# Editing a minibinder against a CopC family protein

The target is a copper resistance CopC family protein from Alphaproteobacteria, possibly a single domain of it: MFNRLVPIAAIVTLATVSAAQAHTQLVSANPAPNSTVATAPGVYVLTFNERVLPRFVTLEVTGPGGAALHVADITVDPQNPARISAPVHGGGQPGVYRVAWTAAGSDMHRMSGSYTFTVRP

The starting binder is a helical design of 90 residues: SDEEWMFEKMEKIFEEDPDLALRIAALILDGNEEEFEKLKEKAKKLGPKGFIKALLKLFKNDEEKRELMKELIKYAGEKYEEKEEEEEEQ

The two are predicted to dock like this:
Amino acid sequence: MFNRLVPIAAIVTLATVSAAQAHTQLVSANPAPNSTVATAPGVYVLTFNERVLPRFVTLEVTGPGGAALHVADITVDPQNPARISAPVHGGGQPGVYRVAWTAAGSDMHRMSGSYTFTVRP
Amino acid sequence: SDEEWMFEKMEKIFEEDPDLALRIAALILDGNEEEFEKLKEKAKKLGPKGFIKALLKLFKNDEEKRELMKELIKYAGEKYEEKEEEEEEQ
């Protein structure tokens, strides 16, 4: 590559092609998408493919029968800005839970998604 | 001033990545994809400098949105700083 020691040293290519694919996507979560757990944790953790903007992160959790759970203040991990945490109250009832999220990252494009998990003691 | 700083930074972003500049505006306006497309059309009519002037005028007395704009500009600038360092190192 032109990626060496050069006085004309324009090394990183002209365009930032990789930036064109930087839509924010969920990589993993606890409770995990499509999983079955004996008990739901008191704090839900979602990890994205890139850093997320704290002001544009939202999280909604719906329990069995459509009950909205209380989601407390969402925090972005200062040591890993791709990871968010939120305390979630309620969730002891067996059944299917739905987690809906929104986030924005490096391309400033607001993304959203959802997943489910099941509580079966 | 804050306005002069924001204008200069947004102009640079607009030059290098117009869609990014428009996405910043859309986030500040709490807009969806339809709003982003409307902003793109406005930018075509006004040109980059005219669009940025209109945006700053819209938020002139909105401290919350002005602080948000500065935050988004700084986040975008961190990406530019990383790219500049790579180019200098090579």
């Amino acid at each position: 590559m032109f990626n060496r020691l050069v006085p004309i040293a324009a090394i990183v290519t002209l365009a930032t092609v990789s930036a064109a694919q930087a839509h924010t996507q969920l990589v993993s979560a606890n409770p995990a998408p499509n999983s079955t757990v004996a008990t739901a944790p008191g704090v839900y953790v979602l990890t994205f493919n890139e850093r997320v903007l704290p002001r544009f992160v939202t999280l909604e959790v719906t329990g069995p029968g459509g009950a909205a759970l209380h989601v407390a203040d969402i925090t972005v991990d200062p040591q890993n800005p791709a990871r968010i945490s939120a305390p979630v109250h309620g969730g002891g009832q067996p059944g299917v839970y739905r987690v809906a999220w929104t986030a924005a990252g490096s391309d400033m494009h607001r993304m959203s998604g959802s997943y489910t998990f099941t509580v079966r003691p | 001033s804050d306005e002069e700083w924001m204008f200069e930074k947004m102009e640079k972003i607009f030059e290098e990545d117009p869609d990014l500049a428009l996405r910043i505006a859309a986030l500040i306006l709490d807009g969806n994809e339809e709003e982003f497309e409307k902003l793109k059309e406005k930018a075509k009519k006004l040109g980059p400098k005219g669009f940025i002037k209109a945006l700053l005028k819209l938020f002139k007395n909105d401290e919350e949105k002005r602080e948000l704009m500065k935050e988004l500009i700084k986040y975008a600038g961190e990406k530019y700083e990383e790219k500049e360092e790579e180019e200098e190192e090579q």

The site lies in the target's loops, where hydrophobic Leu53, Phe56 and Met108 sit among polar and charged residues. From binder helix 2, Leu20, Arg23, Ile24 and Leu27 gather around target Met108. From helix 5, Leu68, Glu71, Leu72 and Tyr75 together cover target Leu53, Arg55 and Phe56.

All structures and binding outcomes here are computed predictions, not measurements. Each round edits the best design so far, called the reference, and is compared with it. From here on, residues belong to the binder unless assigned to the target.

## Round 1: Leu20Tyr, Arg23Thr

With tyrosine in place of Leu20 and threonine in place of Arg23, the modelled interaction gets much weaker. The original pair covers target Asp107, Met108 and His109, whereas the variant cannot be placed reliably. A bulky ring beside a shortened neighbour may fit this loop poorly.

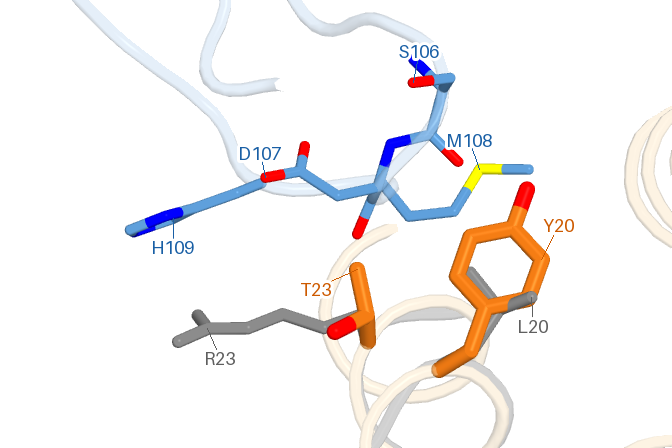
Leu20Tyr and Arg23Thr are overlaid on the reference pose near target Asp107, Met108 and His109, with old side chains gray, new ones orange and target residues blue. The close-ups each come from a single predicted structure, whose polar contacts are dashed; the text counts only contacts that most of the models share.

## Round 2: Leu20Ala, Leu68Phe, Glu78His

Alanine in place of Leu20, phenylalanine in place of Leu68 and histidine in place of Glu78 greatly weaken the modelled interaction. No dependable pose emerges. Alanine probably gives up packing on target Met108, and phenylalanine may crowd target Arg55 and Phe56. Glu78 has no consistent contact to lose.

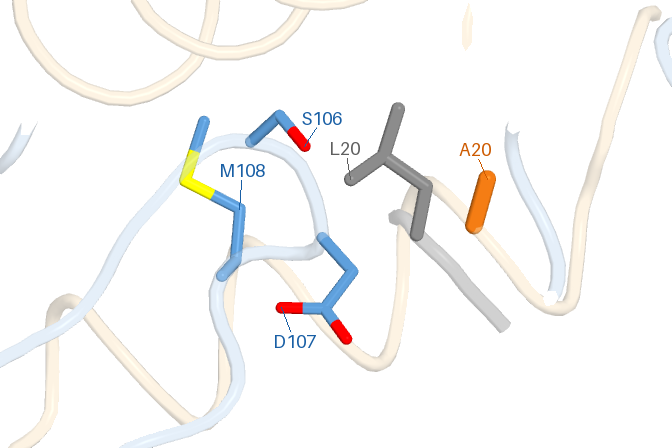
Leu20Ala is overlaid on the reference pose beside target Ser106, Asp107 and Met108.

## Round 3: Leu27Arg, Gly31Asp

Arginine in place of Leu27 and aspartate in place of Gly31 make the modelled interaction weaker. Leu27 rests against target Phe56, Met108 and Arg110, and the loop residue Gly31 grazes that arginine. The variant's placement is uncertain, but a charge at 27 plausibly suits this largely hydrophobic spot badly.

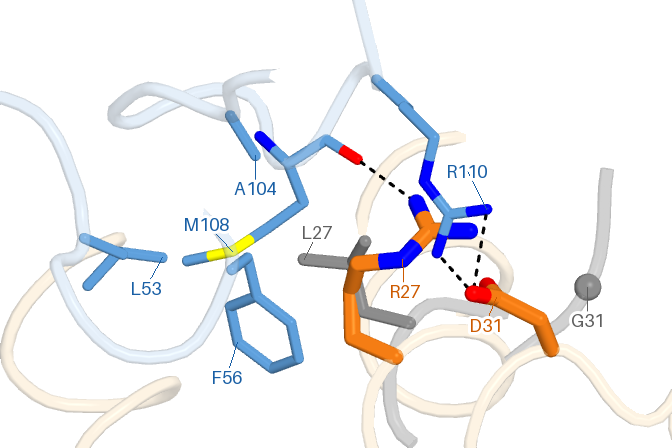
Leu27Arg and Gly31Asp appear with target Phe56, Met108 and Arg110.

## Round 4: Leu27Lys, Glu86Arg

With lysine in place of Leu27 and arginine in place of Glu86, the modelled interaction becomes much weaker. The new contacts cannot be assigned. Since Glu86 has no regular target partner, the likelier cause is again a positive charge at 27, close to target Arg110.

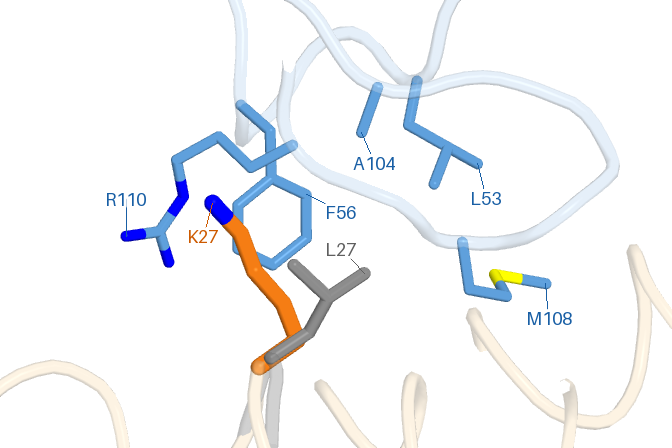
Leu27Lys is overlaid on the reference pose near target Phe56, Met108 and Arg110.

## Round 5: Arg23Gln, Gly31Ser, Tyr75Gln

Glutamine in place of both Arg23 and Tyr75, with serine in place of Gly31, weakens the modelled interaction. Tyr75 lies against target Leu53 and Met108, which a polar amide may cover less well. Without a trustworthy pose, the three effects remain unclear.

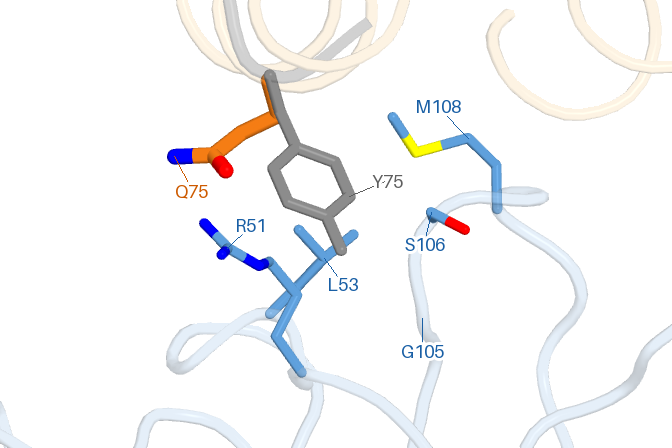
Tyr75Gln is shown with target Leu53, Ser106 and Met108.

## Round 6: Leu68Asp, Tyr75Val

With aspartate in place of Leu68 and valine in place of Tyr75, the modelled interaction gets stronger, and this design becomes the reference. Asp68 keeps the packing on target Arg55 and Phe56 and adds a salt bridge to the arginine. Val75 retains target Leu53 and Met108 and also meets target Ser106. The binder shifts, and Leu27 reaches target Ala104. Charge pairing and a more compact hydrophobic side chain may both help.

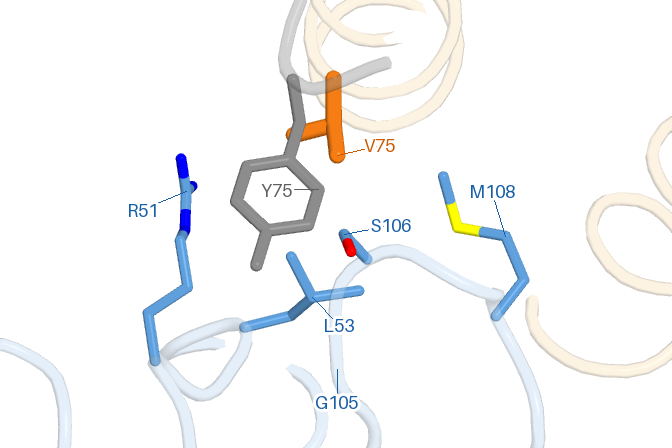
Tyr75Val is shown with target Leu53, Ser106 and Met108.

## Round 7: Leu20Phe, Leu72Met

Phenylalanine in place of Leu20 and methionine in place of Leu72 leave the modelled interaction much weaker. Position 20 still meets target Asp107 and Met108, and position 72 still meets target Phe56 and Met108, so the contacts do not explain the drop.

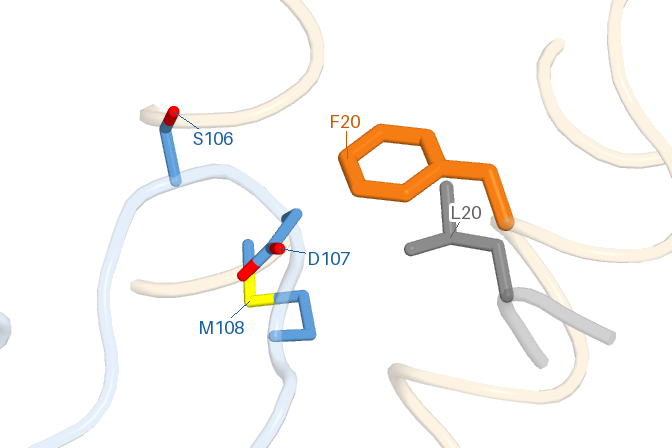
Leu20Phe appears beside target Ser106, Asp107 and Met108.

## Round 8: Arg23His, Leu27Ile, Ile28Val

Histidine in place of Arg23, isoleucine in place of Leu27 and valine in place of Ile28 sharply weaken the modelled interaction. In the reference, Arg23 and Leu27 both press on target Met108, while Ile28 skims target Phe56. The variant has no reliable pose, suggesting that helix 2 depends on side-chain shape as well as hydrophobicity.

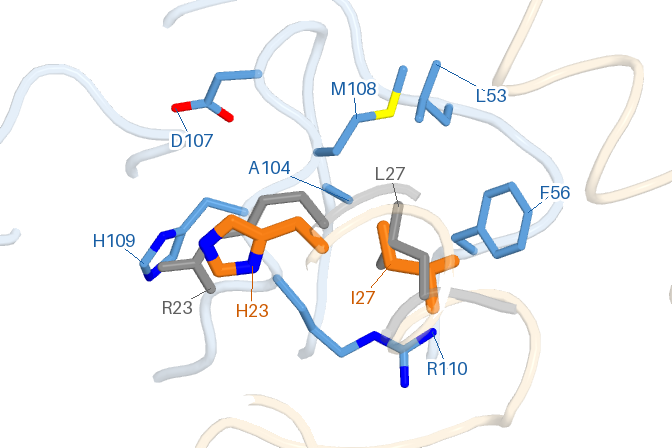
Leu27Ile and Arg23His appear with target Phe56, Met108, His109 and Arg110.

## Round 9: Arg23Glu, Val75Glu

With glutamate in place of both Arg23 and Val75, the modelled interaction gets much weaker. Glu75 keeps its packing and forms a salt bridge with target Arg51, and Glu64 and Glu71 gain contacts with target Arg55. Glu23, however, almost loses target Met108 and His109. That loss, or a charge against hydrophobic residues at 75, may outweigh the gains.

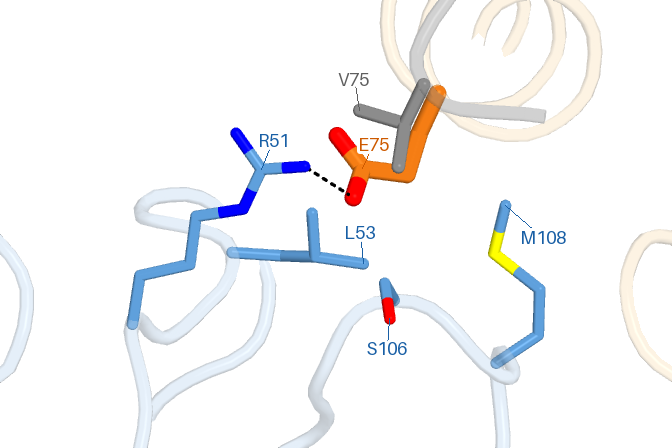
Val75Glu is drawn with target Arg51, Leu53, Ser106 and Met108.

## Round 10: Glu64Gln, Asp68Glu, Leu72Val

Glutamine in place of Glu64, glutamate in place of Asp68 and valine in place of Leu72 give a weaker modelled interaction. Positions 64 and 68 both lose salt bridges to target Arg55, and a new one from Glu71 apparently fails to compensate. Val72 keeps the same partners. At 68, length seems to matter alongside charge.

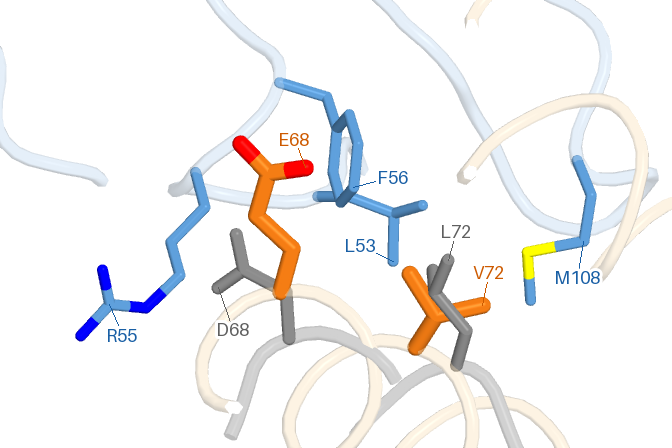
Leu72Val and Asp68Glu appear with target Arg55, Phe56 and Met108.

## Round 11: Leu20Ile, Arg23Ser, Glu64Met

Isoleucine in place of Leu20, serine in place of Arg23 and methionine in place of Glu64 weaken the modelled interaction. Position 20 loses target Met108, position 23 loses target His109, and uncharged Met64 cannot form the salt bridge to target Arg55. Any of these could contribute.

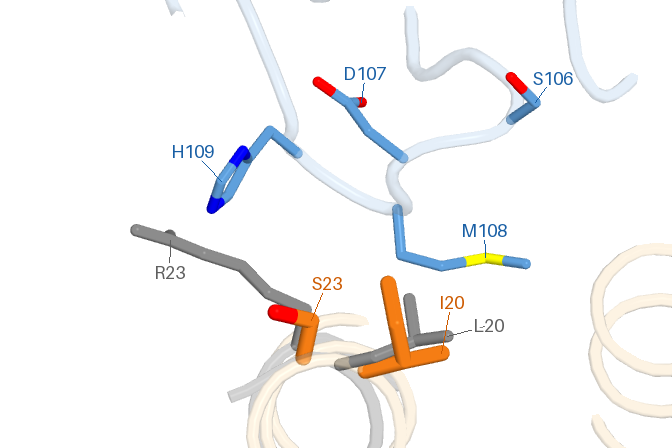
Arg23Ser and Leu20Ile are drawn with target Asp107, Met108 and His109.

## Round 12: Asp30Gly, Pro48Ala, Leu72Ala

Glycine in place of Asp30, with alanine in place of both Pro48 and Leu72, strengthens the modelled interaction, and all three are kept. Loop position 30 gives up a salt bridge to target Arg110, and position 48 stays off the interface. Ala72 still meets target Phe56 and Met108. Glu71 gains target Leu53 and Pro54, and Glu64 adds a backbone hydrogen bond with target Arg55, perhaps because the small alanine lets helix 5 settle closer.

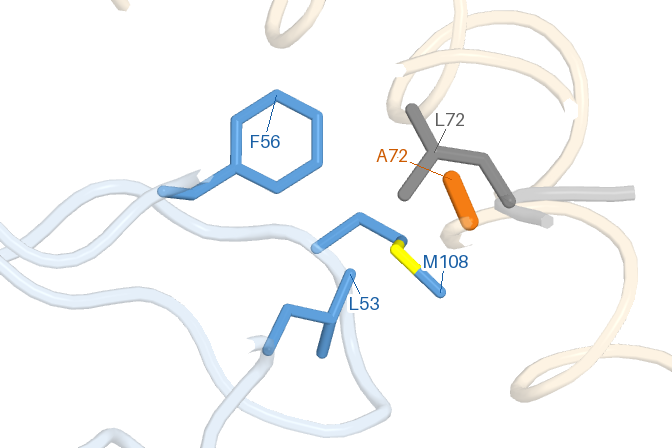
Leu72Ala is shown with target Leu53, Phe56 and Met108.

## Round 13: Lys74Glu, Tyr80Leu

With glutamate in place of Lys74 and leucine in place of Tyr80, the modelled interaction gets stronger, giving a new reference. Neither helix 5 position consistently touches the target before or after, so the effect is presumably indirect. Lys79 gains target Ser106, while Arg23 loses target His109.

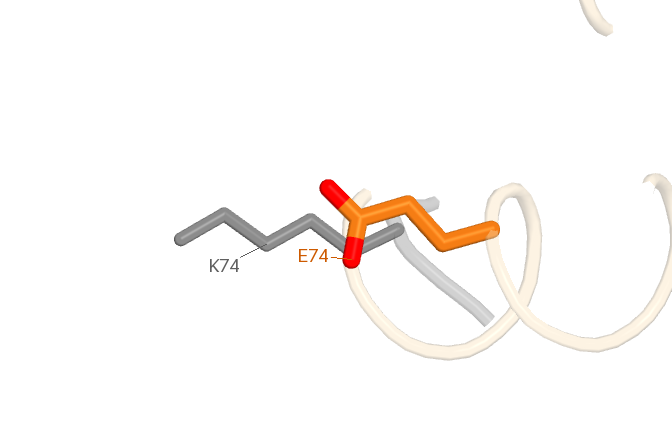
Lys74Glu is shown, with no target residue near enough to draw.

## Round 14: Glu67Arg, Asp68Leu

Arginine in place of Glu67 and leucine in place of Asp68 make the modelled interaction much weaker. Both still touch target Arg55, but Arg67 brings a like charge beside it and Leu68 cannot form a salt bridge. Glu64 also loses its salt bridge and hydrogen bond there. Disruption of the acidic cluster around this arginine is the likely cause.

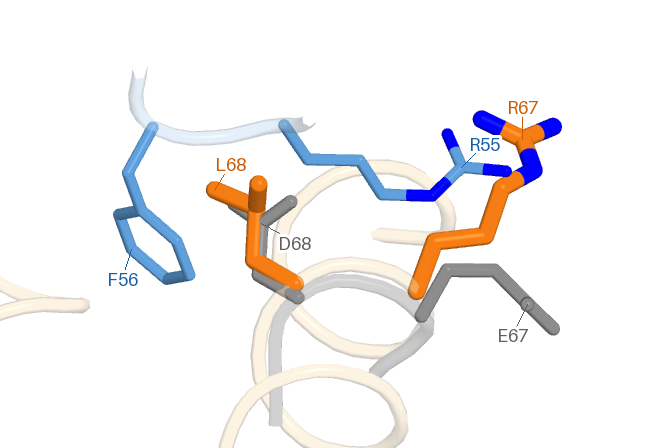
Asp68Leu and Glu67Arg appear with target Arg55 and Phe56.

## Round 15: Leu27Ile, Ile28Met, Ala72Ser

With isoleucine in place of Leu27, methionine in place of Ile28 and serine in place of Ala72, the modelled interaction weakens greatly. Ile27 keeps a backbone hydrogen bond with target Arg110 but loses packing against that residue and target Ala104. Met28 retains target Phe56, and Ser72 brings a polar group against target Phe56 and Met108. Altered branching at 27 and polarity at 72 are both plausible costs.

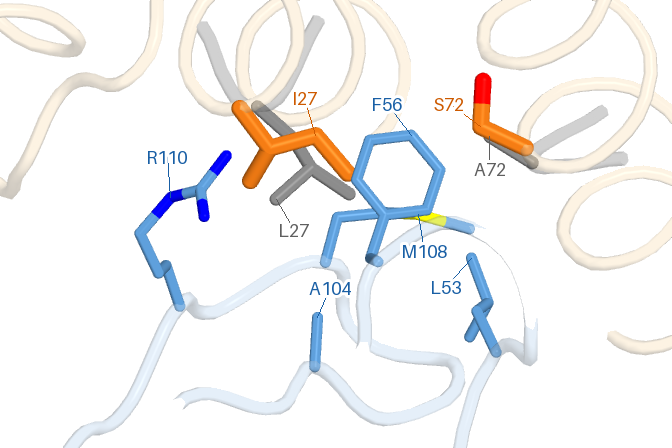
Leu27Ile and Ala72Ser are drawn with target Phe56, Ala104, Met108 and Arg110.

## Round 16: Ala26Asn, Lys49Arg, Glu82Lys

Asparagine in place of Ala26, arginine in place of Lys49 and lysine in place of Glu82 strengthen the modelled interaction and are retained. None of these positions holds a lasting target contact in either design. Arg23 regains target His109, but the contacts do not show how the edits bring this about.

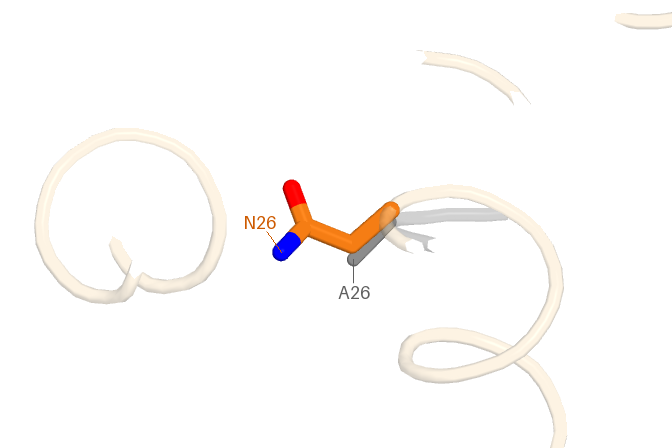
Ala26Asn is shown, with no target residue near enough to draw.

## The resulting design

The best design comes from round 16 and also carries the edits of rounds 6, 12 and 13: SDEEWMFEKMEKIFEEDPDLALRIANLILGGNEEEFEKLKEKAKKLGARGFIKALLKLFKNDEEKREDMKEAIEVAGEKLEKKEEEEEEQ

Its modelled interaction is much stronger than the starting binder's, and its interface is predicted with confidence.

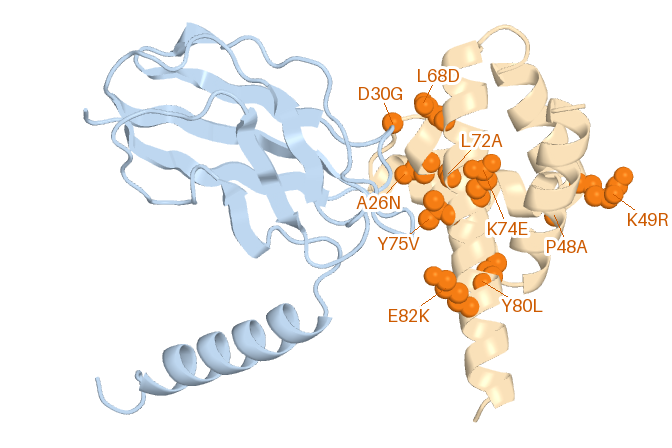
The final complex shows the target in pale blue, the binder in pale orange and side chains changed from the start as orange spheres.

## What the predictions favor

Because edits always come in groups, preferences at single positions are inferences. On helix 2, the predictions favor Leu20, Arg23, the untested Ile24 and Leu27 around target Met108. Every variant replacing Leu20, Arg23 or Leu27 fares worse, even with isoleucine for leucine.

On helix 5, they favor acidic residues around target Arg55, especially Glu64 and the short Asp68, supported by Glu71. In the final model, Glu78 also pairs with target Arg51. Compact nonpolar side chains, alanine at 72 and valine at 75, suit the hydrophobic surface around target Leu53 and Met108.

The predictions argue against positive charge at 27 or 67, removing the acids at 64 or 68, and polar side chains at 72 or 75.